# A nanobody interface on a DUF1311 domain-containing protein: residue-level notes

## The target surface

The surface covered here is mostly helical. It is a largely greasy patch edged by acidic, basic and amide side chains, with loop segments at its margin. It belongs to a DUF1311 domain-containing protein from Bradyrhizobium, and the chain shown may be one domain of it. The binder is a nanobody, a single antibody domain that reaches its target mainly through three loops, CDR1, CDR2 and CDR3.

Target sequence: MLVLGTSAVRAQQSAEFDACMAKAEGVSTKMLDCGKAEIGKWDTRLNTAYQAVLASSKGEAHAQLLGEQRAWLKHHLSETHRLAADPNNGSVAFLDSQAFELKDIADRTLVLEKRAQGSR

Starting nanobody: QVQLVETGGGLVQAGGSLRLSCAASGNISSIFLTGWFRQAPGKQRELVAAITSGGSTNYADSVKGRFTISRDNTKGSVYLQMNSLKPEDTAVYYCAARDYRGTGGRFDYWGRGTQVTVSS

This is the structural model for those sequences.
Amino acid sequence: MLVLGTSAVRAQQSAEFDACMAKAEGVSTKMLDCGKAEIGKWDTRLNTAYQAVLASSKGEAHAQLLGEQRAWLKHHLSETHRLAADPNNGSVAFLDSQAFELKDIADRTLVLEKRAQGSR
Amino acid sequence: QVQLVETGGGLVQAGGSLRLSCAASGNISSIFLTGWFRQAPGKQRELVAAITSGGSTNYADSVKGRFTISRDNTKGSVYLQMNSLKPEDTAVYYCAARDYRGTGGRFDYWGRGTQVTVSS
Repeated sequence: MLVLGTSAVRAQQSAEFDACMAKAEGVSTKMLDCGKAEIGKWDTRLNTAYQAVLASSKGEAHAQLLGEQRAWLKHHLSETHRLAADPNNGSVAFLDSQAFELKDIADRTLVLEKRAQGSR
Repeated sequence: QVQLVETGGGLVQAGGSLRLSCAASGNISSIFLTGWFRQAPGKQRELVAAITSGGSTNYADSVKGRFTISRDNTKGSVYLQMNSLKPEDTAVYYCAARDYRGTGGRFDYWGRGTQVTVSS
């Protein structure tokens, strides 16, 4: 069975993020800055994709999209807060939280971008 | 995609010393925490020591003062110096790492383990 590389369907961090992390050399505050910048890029991309799907949806599909995004956001915020507040992880809790945040926002963005393409 | 390989395990008399090494290969630039876990037969796996990419350390109470975790900043290798070994330190020792690119909240990569046996 041939296993094809499917990196095109997975969330991927940018070359800028990779370079930033290499320069951080394991310093937590620098790594957090790298993550914040990458999350900012995905946040912009998410909002663009969401508005595109929202604009092309009507009736029940529109209401369903609103509900899905609210549920996603609720889970997204709840998990990022839980991870950041974990007393067992101490100084690295914020890195754990950002790792989840980045993956979750990127995954949601890719789902919405595909929906926007399919509605054309 | 990180691989961790432990070396340095073996048989040692009580009161002796061993030094475990954890070599990491692959895309390691976003690893922010590396730890040593151990598991004795019939017991749960427990964290022994951990070191952040910035050098901050944490130890289980049962090993404080006897074990020292360290890292080679140039190679990114992580070591566990185990002094004053006791029979109750007998276990399989695992290297594990948390990666910002992972899922958050857990160790993402695990080595296959190295046996440490302390005879009385």

Numbering runs sequentially along each chain and follows no antibody scheme. On the target, F17, M21, V92, L95, A99 and L102 supply much of the apolar surface. D18 and D96 are acidic, K103 is basic, Q13 and Q98 carry amides, and G26 lies in a loop. Every structure and every verdict on binding below is inferred by computation; nothing has been measured. The starting design has no confidently predicted placement on the target, so its contacts cannot be described.

## CDR1 and the first part of CDR3

Computed S30R with L33I vs. the starting design: predicted negative for binding, by a plain margin. Both residues sit in CDR1. R30 introduces a positive charge, while I33 merely reshapes an apolar side chain. Neither design has a dependable modelled pose, so contacts cannot explain the result or divide it between the replacements. The starting design remains the working design.

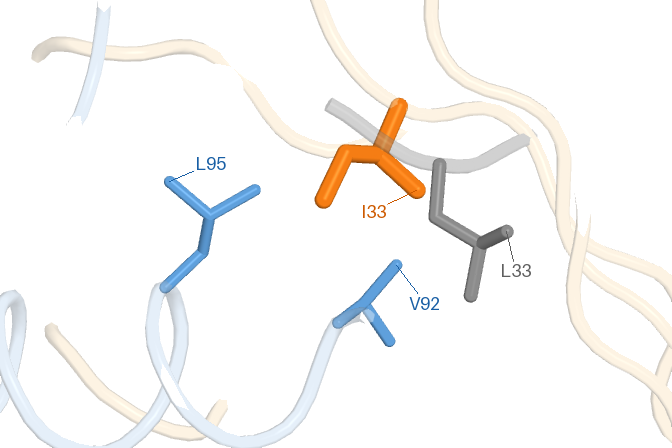
Close-up of L33I near target V92 and L95, with the old side chain gray, the new one orange and the target residues blue. Dashes in these pictures mark polar contacts in a single prediction; the text goes by what most predictions agree on, which may be fewer bonds.

The variant with S30F in CDR1 and R98K in CDR3 behaves as a much improved binder in the predictions. A confident pose now appears: F30 lies against target F17, D18 and M21, while K98 contacts target D96 and forms a salt bridge with it. An aromatic ring plausibly suits the greasy F17 and M21 surface. R98 was already positively charged, so charge alone does not explain the gain, and the two contributions are not separated. Both replacements are carried forward.

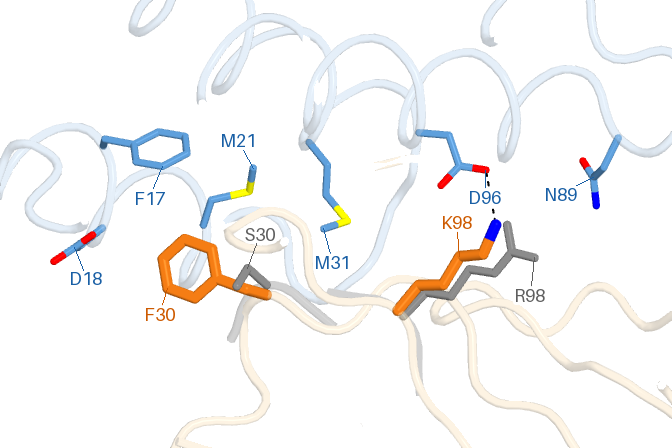
Close-up of S30F and R98K with target F17, D18, M21, M31, N89 and D96.

## The CDR3 loop and its CDR1 neighbor

The binder bearing Y100N and G104L is predicted to underperform the working design by a wide margin. In the working design, Y100 packs against target F17, M21, G35, L95, Q98 and L102 and hydrogen-bonds to Q98. G104 makes only slight contact with target L83, D96, A99 and F100. With both replaced, no reliable pose remains. Asparagine offers far less apolar surface than tyrosine, a likely handicap here, but the pair leaves the blame shared. The working design stands.

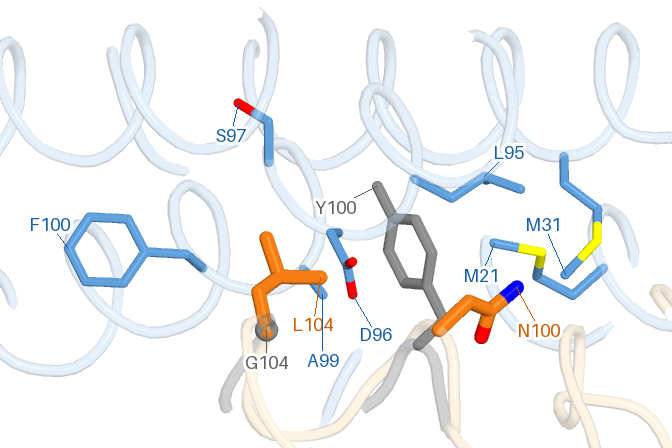
Close-up of Y100N and G104L, laid onto the earlier design's pose, with target M21, M31, L95, D96, S97, A99 and F100.

Computed K98F vs. the working design: strongly negative for predicted binding. K98 had packed against target D96 and paired with its negative charge; F98 leaves no confident placement. Phenylalanine cannot replace that charge pairing, which probably matters here. K98 is retained.

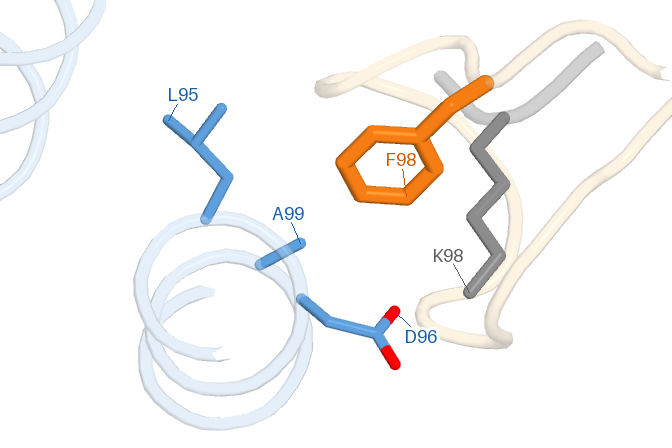
Close-up of K98F with target L95, D96 and A99.

The variant with F32I in CDR1 and G102Y in CDR3 behaves as a severely compromised binder in the model. F32 had rested on target M31, L95 and D96, while G102 had only brushed target A99 and K103. The modelled pose is lost with both changes. Isoleucine keeps the greasy character but not the aromatic ring, which may count against it; G102Y could equally be responsible. Neither replacement is kept.

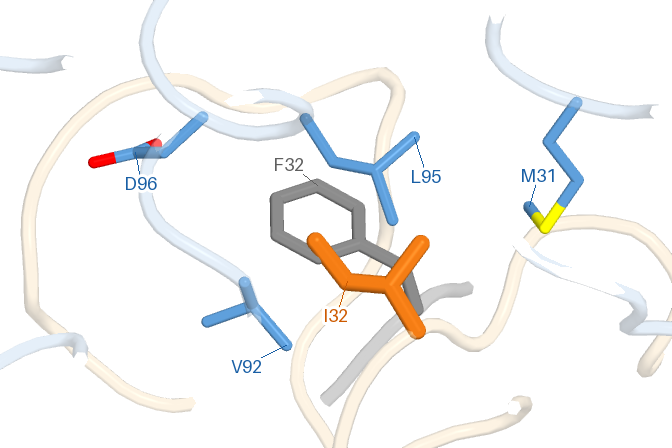
Close-up of F32I with target M31, V92, L95 and D96.

The binder bearing R101G and G104Y is predicted to fall far short of the working design. R101 had packed on target Q13, and G104 had sat lightly near target L83, D96, A99 and F100. The new pair yields no trustworthy pose. Glycine removes the side chain that met Q13, a plausible cost, while the effect of a bulky ring at position 104 cannot be separated from it. The working design is unchanged.

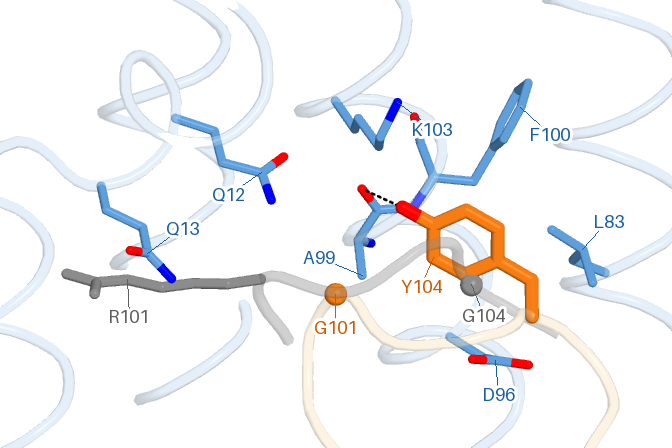
Close-up of G104Y and R101G with target Q12, Q13, L83, D96, A99, F100 and K103.

Computed N58D with Y100R vs. the working design: predicted to be heavily negative for binding. N58, in CDR2, had made only marginal contact with target N88, whereas Y100 had its broad contact with the apolar patch and its hydrogen bond to Q98. No confident pose survives. A charged arginine is likely a poor match for that greasy surface, though N58D may also contribute. Both positions keep their earlier residues.

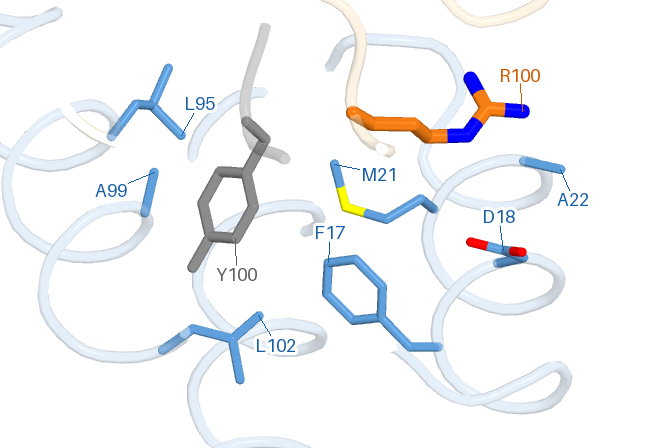
Close-up of Y100R with target F17, D18, M21, A22, L95, A99 and L102.

## The CDR2 edge and the CDR3 core

The variant S53D behaves as a badly compromised binder by prediction. S53, in CDR2, had packed on target G26, its side chain hydrogen-bonding to that residue's backbone. With D53 the model finds no secure placement. This replacement stands alone, so the loss belongs to it; a larger, charged side chain may not suit this small contact. S53 stays.

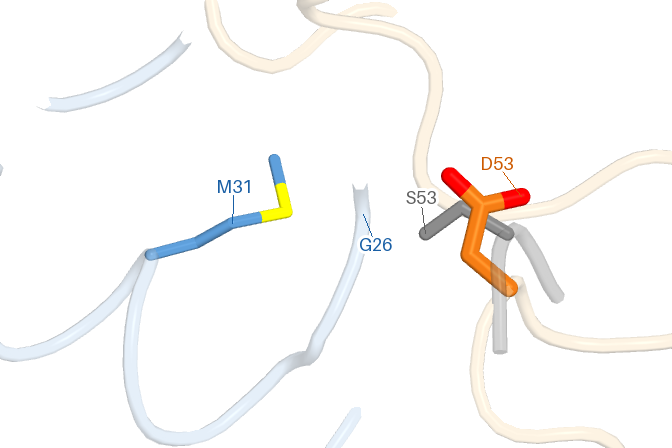
Close-up of S53D with target G26 and M31.

The binder bearing D99E is predicted to underperform the working design by a large margin. D99, in CDR3, had only grazed target A99, and E99 has no steady contact with the target. Nearby, Y100 gains contact with A99 but gives up G35 and L102. Charge is conserved, so the extra length may be what disturbs the loop, although these modest shifts do not fully account for so large a drop. D99 is retained.

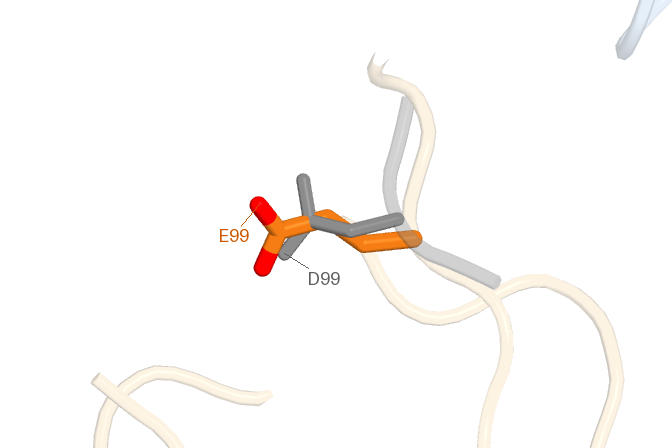
Close-up of D99E, where no target residue is close enough to be drawn.

Computed L33R with G105Y vs. the working design: markedly negative for binding, as predicted. L33, in CDR1, had packed on target V92, and the backbone of G105, in CDR3, had hydrogen-bonded to target D96. Neither contact can be read from the new model, which lacks a confident pose. Arginine places charge where leucine had met an apolar valine, a probable mismatch, but G105Y clouds the cause. The working design holds.

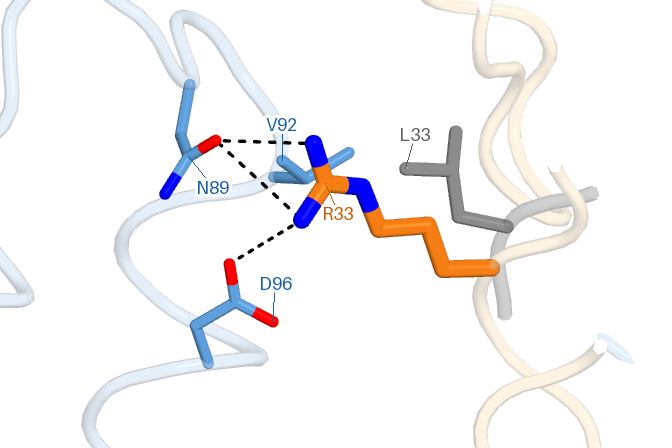
Close-up of L33R with target N89, V92 and D96.

The variant Y100K behaves as a far weaker binder in the predictions. Y100 had spread over target F17, M21, G35, L95, Q98 and L102, with a hydrogen bond to Q98; K100 leaves no settled pose. Here the position is tested alone. Lysine's charge is likely costly to bury against so much greasy surface. Y100 remains.

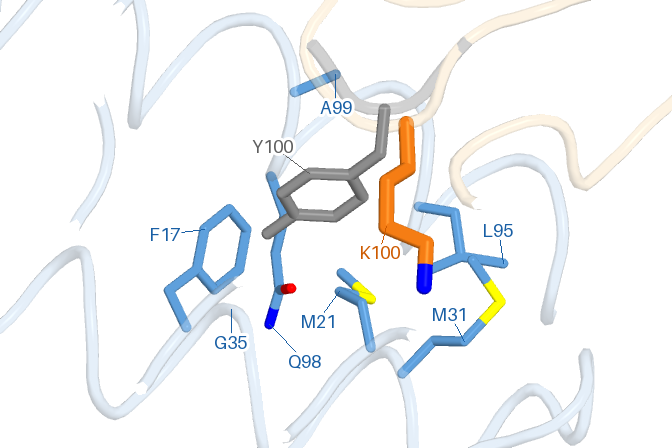
Close-up of Y100K, laid onto the earlier design's pose, with target F17, M21, M31, G35, L95, Q98 and A99.

The binder bearing R101L and G104D is predicted to do much worse than the working design, even though some contacts grow. L101 now packs on target V9, R10, Q13 and F17, and its backbone hydrogen-bonds to R10, where R101 had met only Q13. D99 also gains a salt bridge with R10. Meanwhile D104 has no steady contact, F30 loses D18, K98 no longer packs on D96, and Y100 leaves G35. The new contacts may come at the expense of established ones. The pair is set aside.

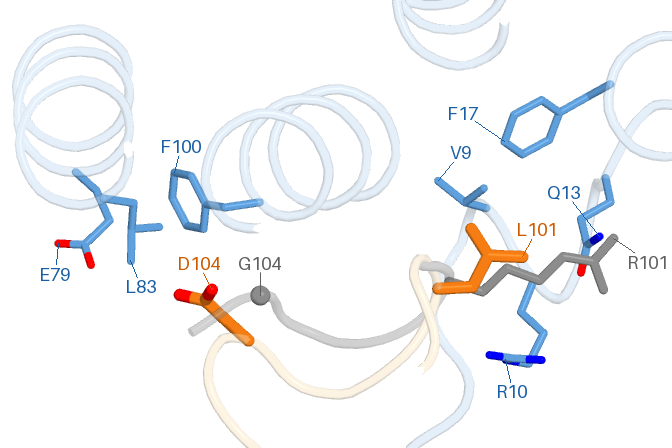
Close-up of R101L and G104D with target V9, R10, Q13, F17, E79, L83 and F100.

Computed Y100N vs. the working design: sharply negative for predicted binding. The tyrosine's apolar contacts and its hydrogen bond to target Q98 give way to an uncertain pose. Asparagine was seen earlier beside G104L; alone, it is enough for a large predicted loss, consistent with a need for apolar bulk. What G104L does by itself remains open. Y100 is kept.

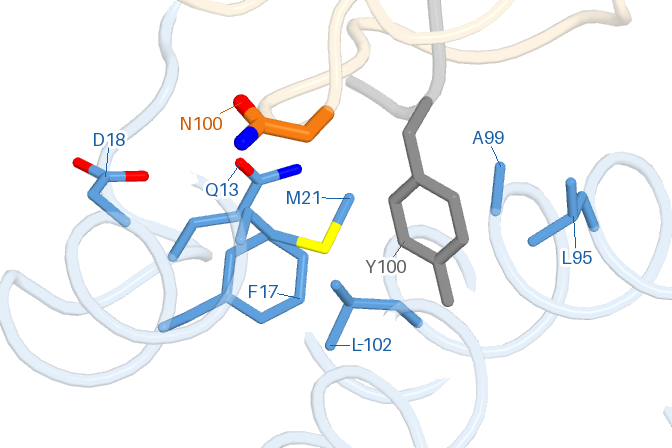
Close-up of Y100N with target Q13, F17, D18, M21, L95, A99 and L102.

## CDR1 aromatics and the CDR3 contacts

The variant F32Y behaves as an improved binder by prediction, with a plain gain. Y32 keeps the contacts of F32 with target M31, L95 and D96, adds V92, and hydrogen-bonds to D96. Y100 also reaches A99, while the hydrogen bond from G105's backbone to D96 disappears. Tyrosine likely helps by joining an aromatic ring to a polar group beside an acidic residue. F32Y enters the working design.

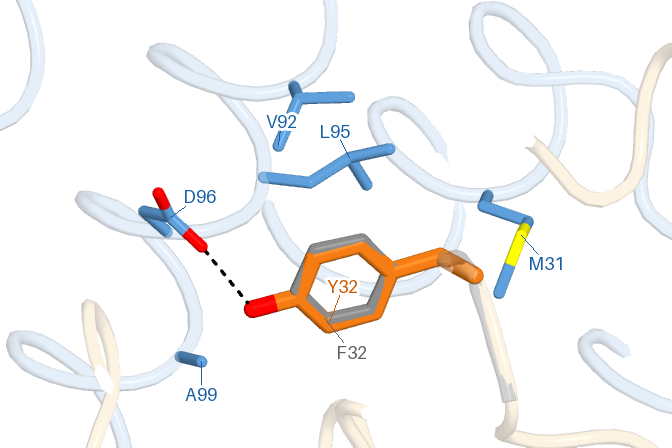
Close-up of F32Y with target M31, V92, L95, D96 and A99.

The binder bearing K98N and G102Q is predicted to underperform the new working design by a wide margin. K98's salt bridge with target D96 shrinks to a faint touch from N98. Q102 retains only slight contact with K103, losing the light touch on A99 that G102 had. T52, in CDR2, gains contact with V92, but Y100 loses G35. Losing the positive charge opposite D96 is a plausible cause, though G102Q is not excluded. K98 and G102 remain.

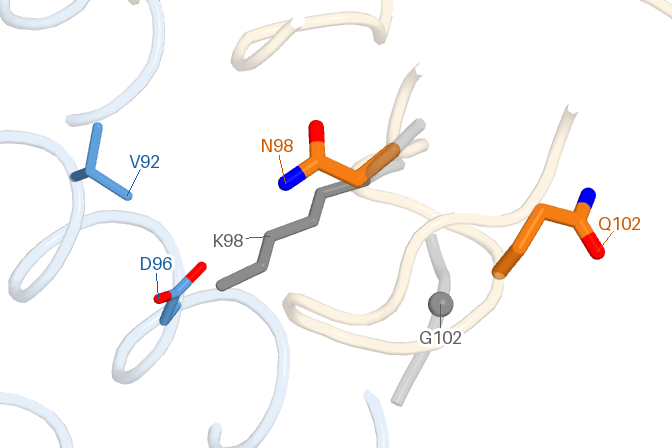
Close-up of K98N with G102Q, showing target V92 and D96.

Computed F30W vs. the working design: negative for binding, a plain predicted loss. W30 touches the same target residues as F30 did: F17, D18 and M21. The contacts therefore do not explain the result. Tryptophan's greater size may fit less well, but that is only an inference. F30 stays.

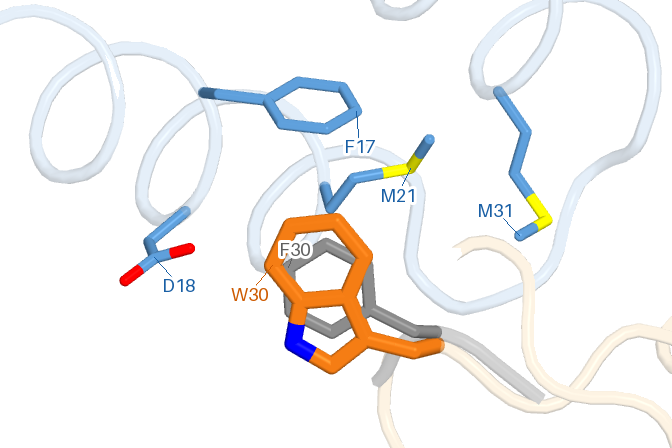
Close-up of F30W with target F17, D18, M21 and M31.

The variant Y100R behaves as a greatly weakened binder in the model. Y100 had packed on target F17, M21, G35, L95, Q98, A99 and L102 and hydrogen-bonded to Q98. R100 keeps a hydrogen bond to Q98 and adds one to the backbone of M31, but packs only on M21, M31 and L95. Hydrogen bonds apparently do not repay the lost apolar contact. This time arginine is tested alone, and Y100 is retained.

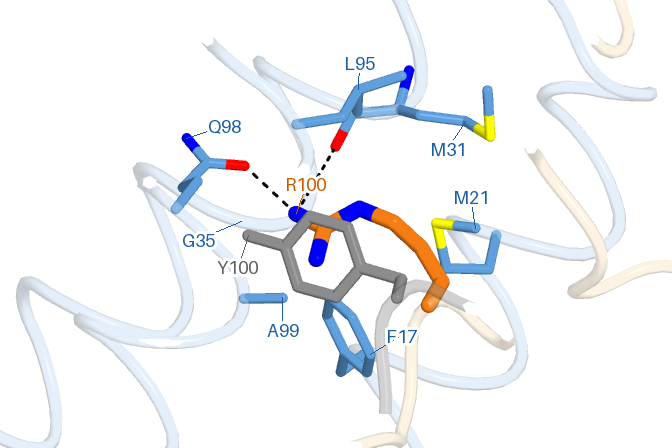
Close-up of Y100R with target F17, M21, M31, G35, L95, Q98 and A99.

The binder bearing S53T and K98Y is predicted to trail the working design badly. S53 had held target G26 through packing and a hydrogen bond to its backbone, and K98 had paired with D96. Neither arrangement survives in a confident pose. Tyrosine lacks lysine's positive charge, a likely liability opposite D96, but the share due to threonine is unknown. Neither replacement is carried forward.

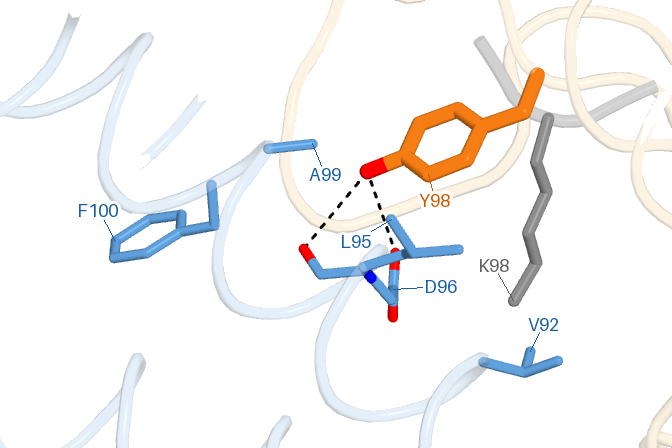
Close-up of K98Y with target V92, L95, D96, A99 and F100.

Computed Y100L with T103E vs. the working design: positive for binding, a plain predicted gain. L100 still packs on target F17, M21, L95, Q98, A99 and L102, giving up G35 and the hydrogen bond to Q98. E103 packs on target K103, as T103 did. Leucine fits the apolar patch, and glutamate brings a charge opposite to lysine's; either could contribute, and the pair does not show which matters more. Both are kept.

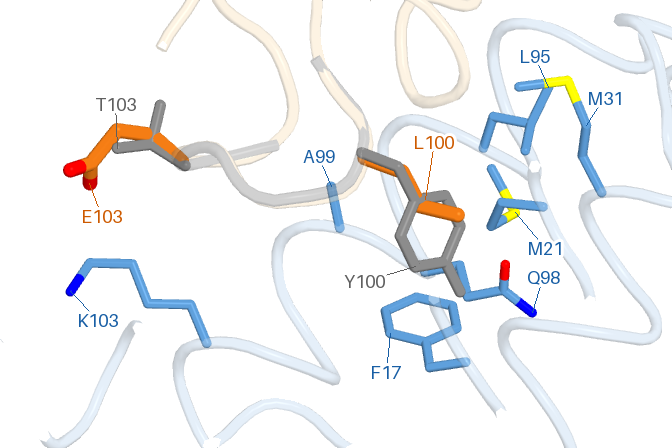
Close-up of Y100L and T103E with target F17, M21, M31, L95, Q98, A99 and K103.

## The assembled interface

This last design is the best overall, predicted to bind far better than the start. It carries S30F, F32Y, R98K, Y100L and T103E, and its modelled interface is confident.

Best design: QVQLVETGGGLVQAGGSLRLSCAASGNISFIYLTGWFRQAPGKQRELVAAITSGGSTNYADSVKGRFTISRDNTKGSVYLQMNSLKPEDTAVYYCAAKDLRGEGGRFDYWGRGTQVTVSS

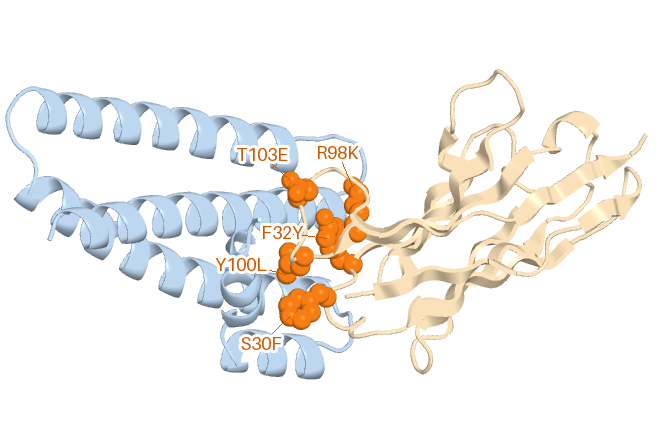
The whole complex, with the target pale blue, the binder pale orange and the side chains that differ from the start shown as orange spheres.

## What this target wants from a binder

The predictions favor an apolar side chain at position 100, set against target F17, M21, L95, A99 and L102. Tyrosine serves, and leucine does better in company with T103E. Asparagine, lysine and arginine each fail there when tested alone, so polar or charged groups are best avoided.

Two CDR1 aromatics support this core. Phenylalanine at position 30 suits F17 and M21 better than the larger tryptophan, and tyrosine at position 32 combines ring contact with a hydrogen bond to D96. Leucine at position 33 meets V92; isoleucine and arginine both appear only in losing pairs, so the case for leucine is suggestive.

Opposite D96, lysine at position 98 is favored. Phenylalanine fails alone, and asparagine and tyrosine fail in pairs. At the CDR2 edge, a small serine at position 53 suits G26: aspartate is clearly disfavored, while the evidence against threonine is shared with K98Y.

Other CDR3 positions call for restraint. D99 tolerates even glutamate poorly. R101 and the glycines at 102, 104 and 105 are best left alone, though their replacements were tested only in pairs. Glutamate at position 103, near K103, is promising but unproven by itself. Above all, new contacts do not guarantee a better prediction: they need to preserve the apolar core and the lysine's pairing with D96.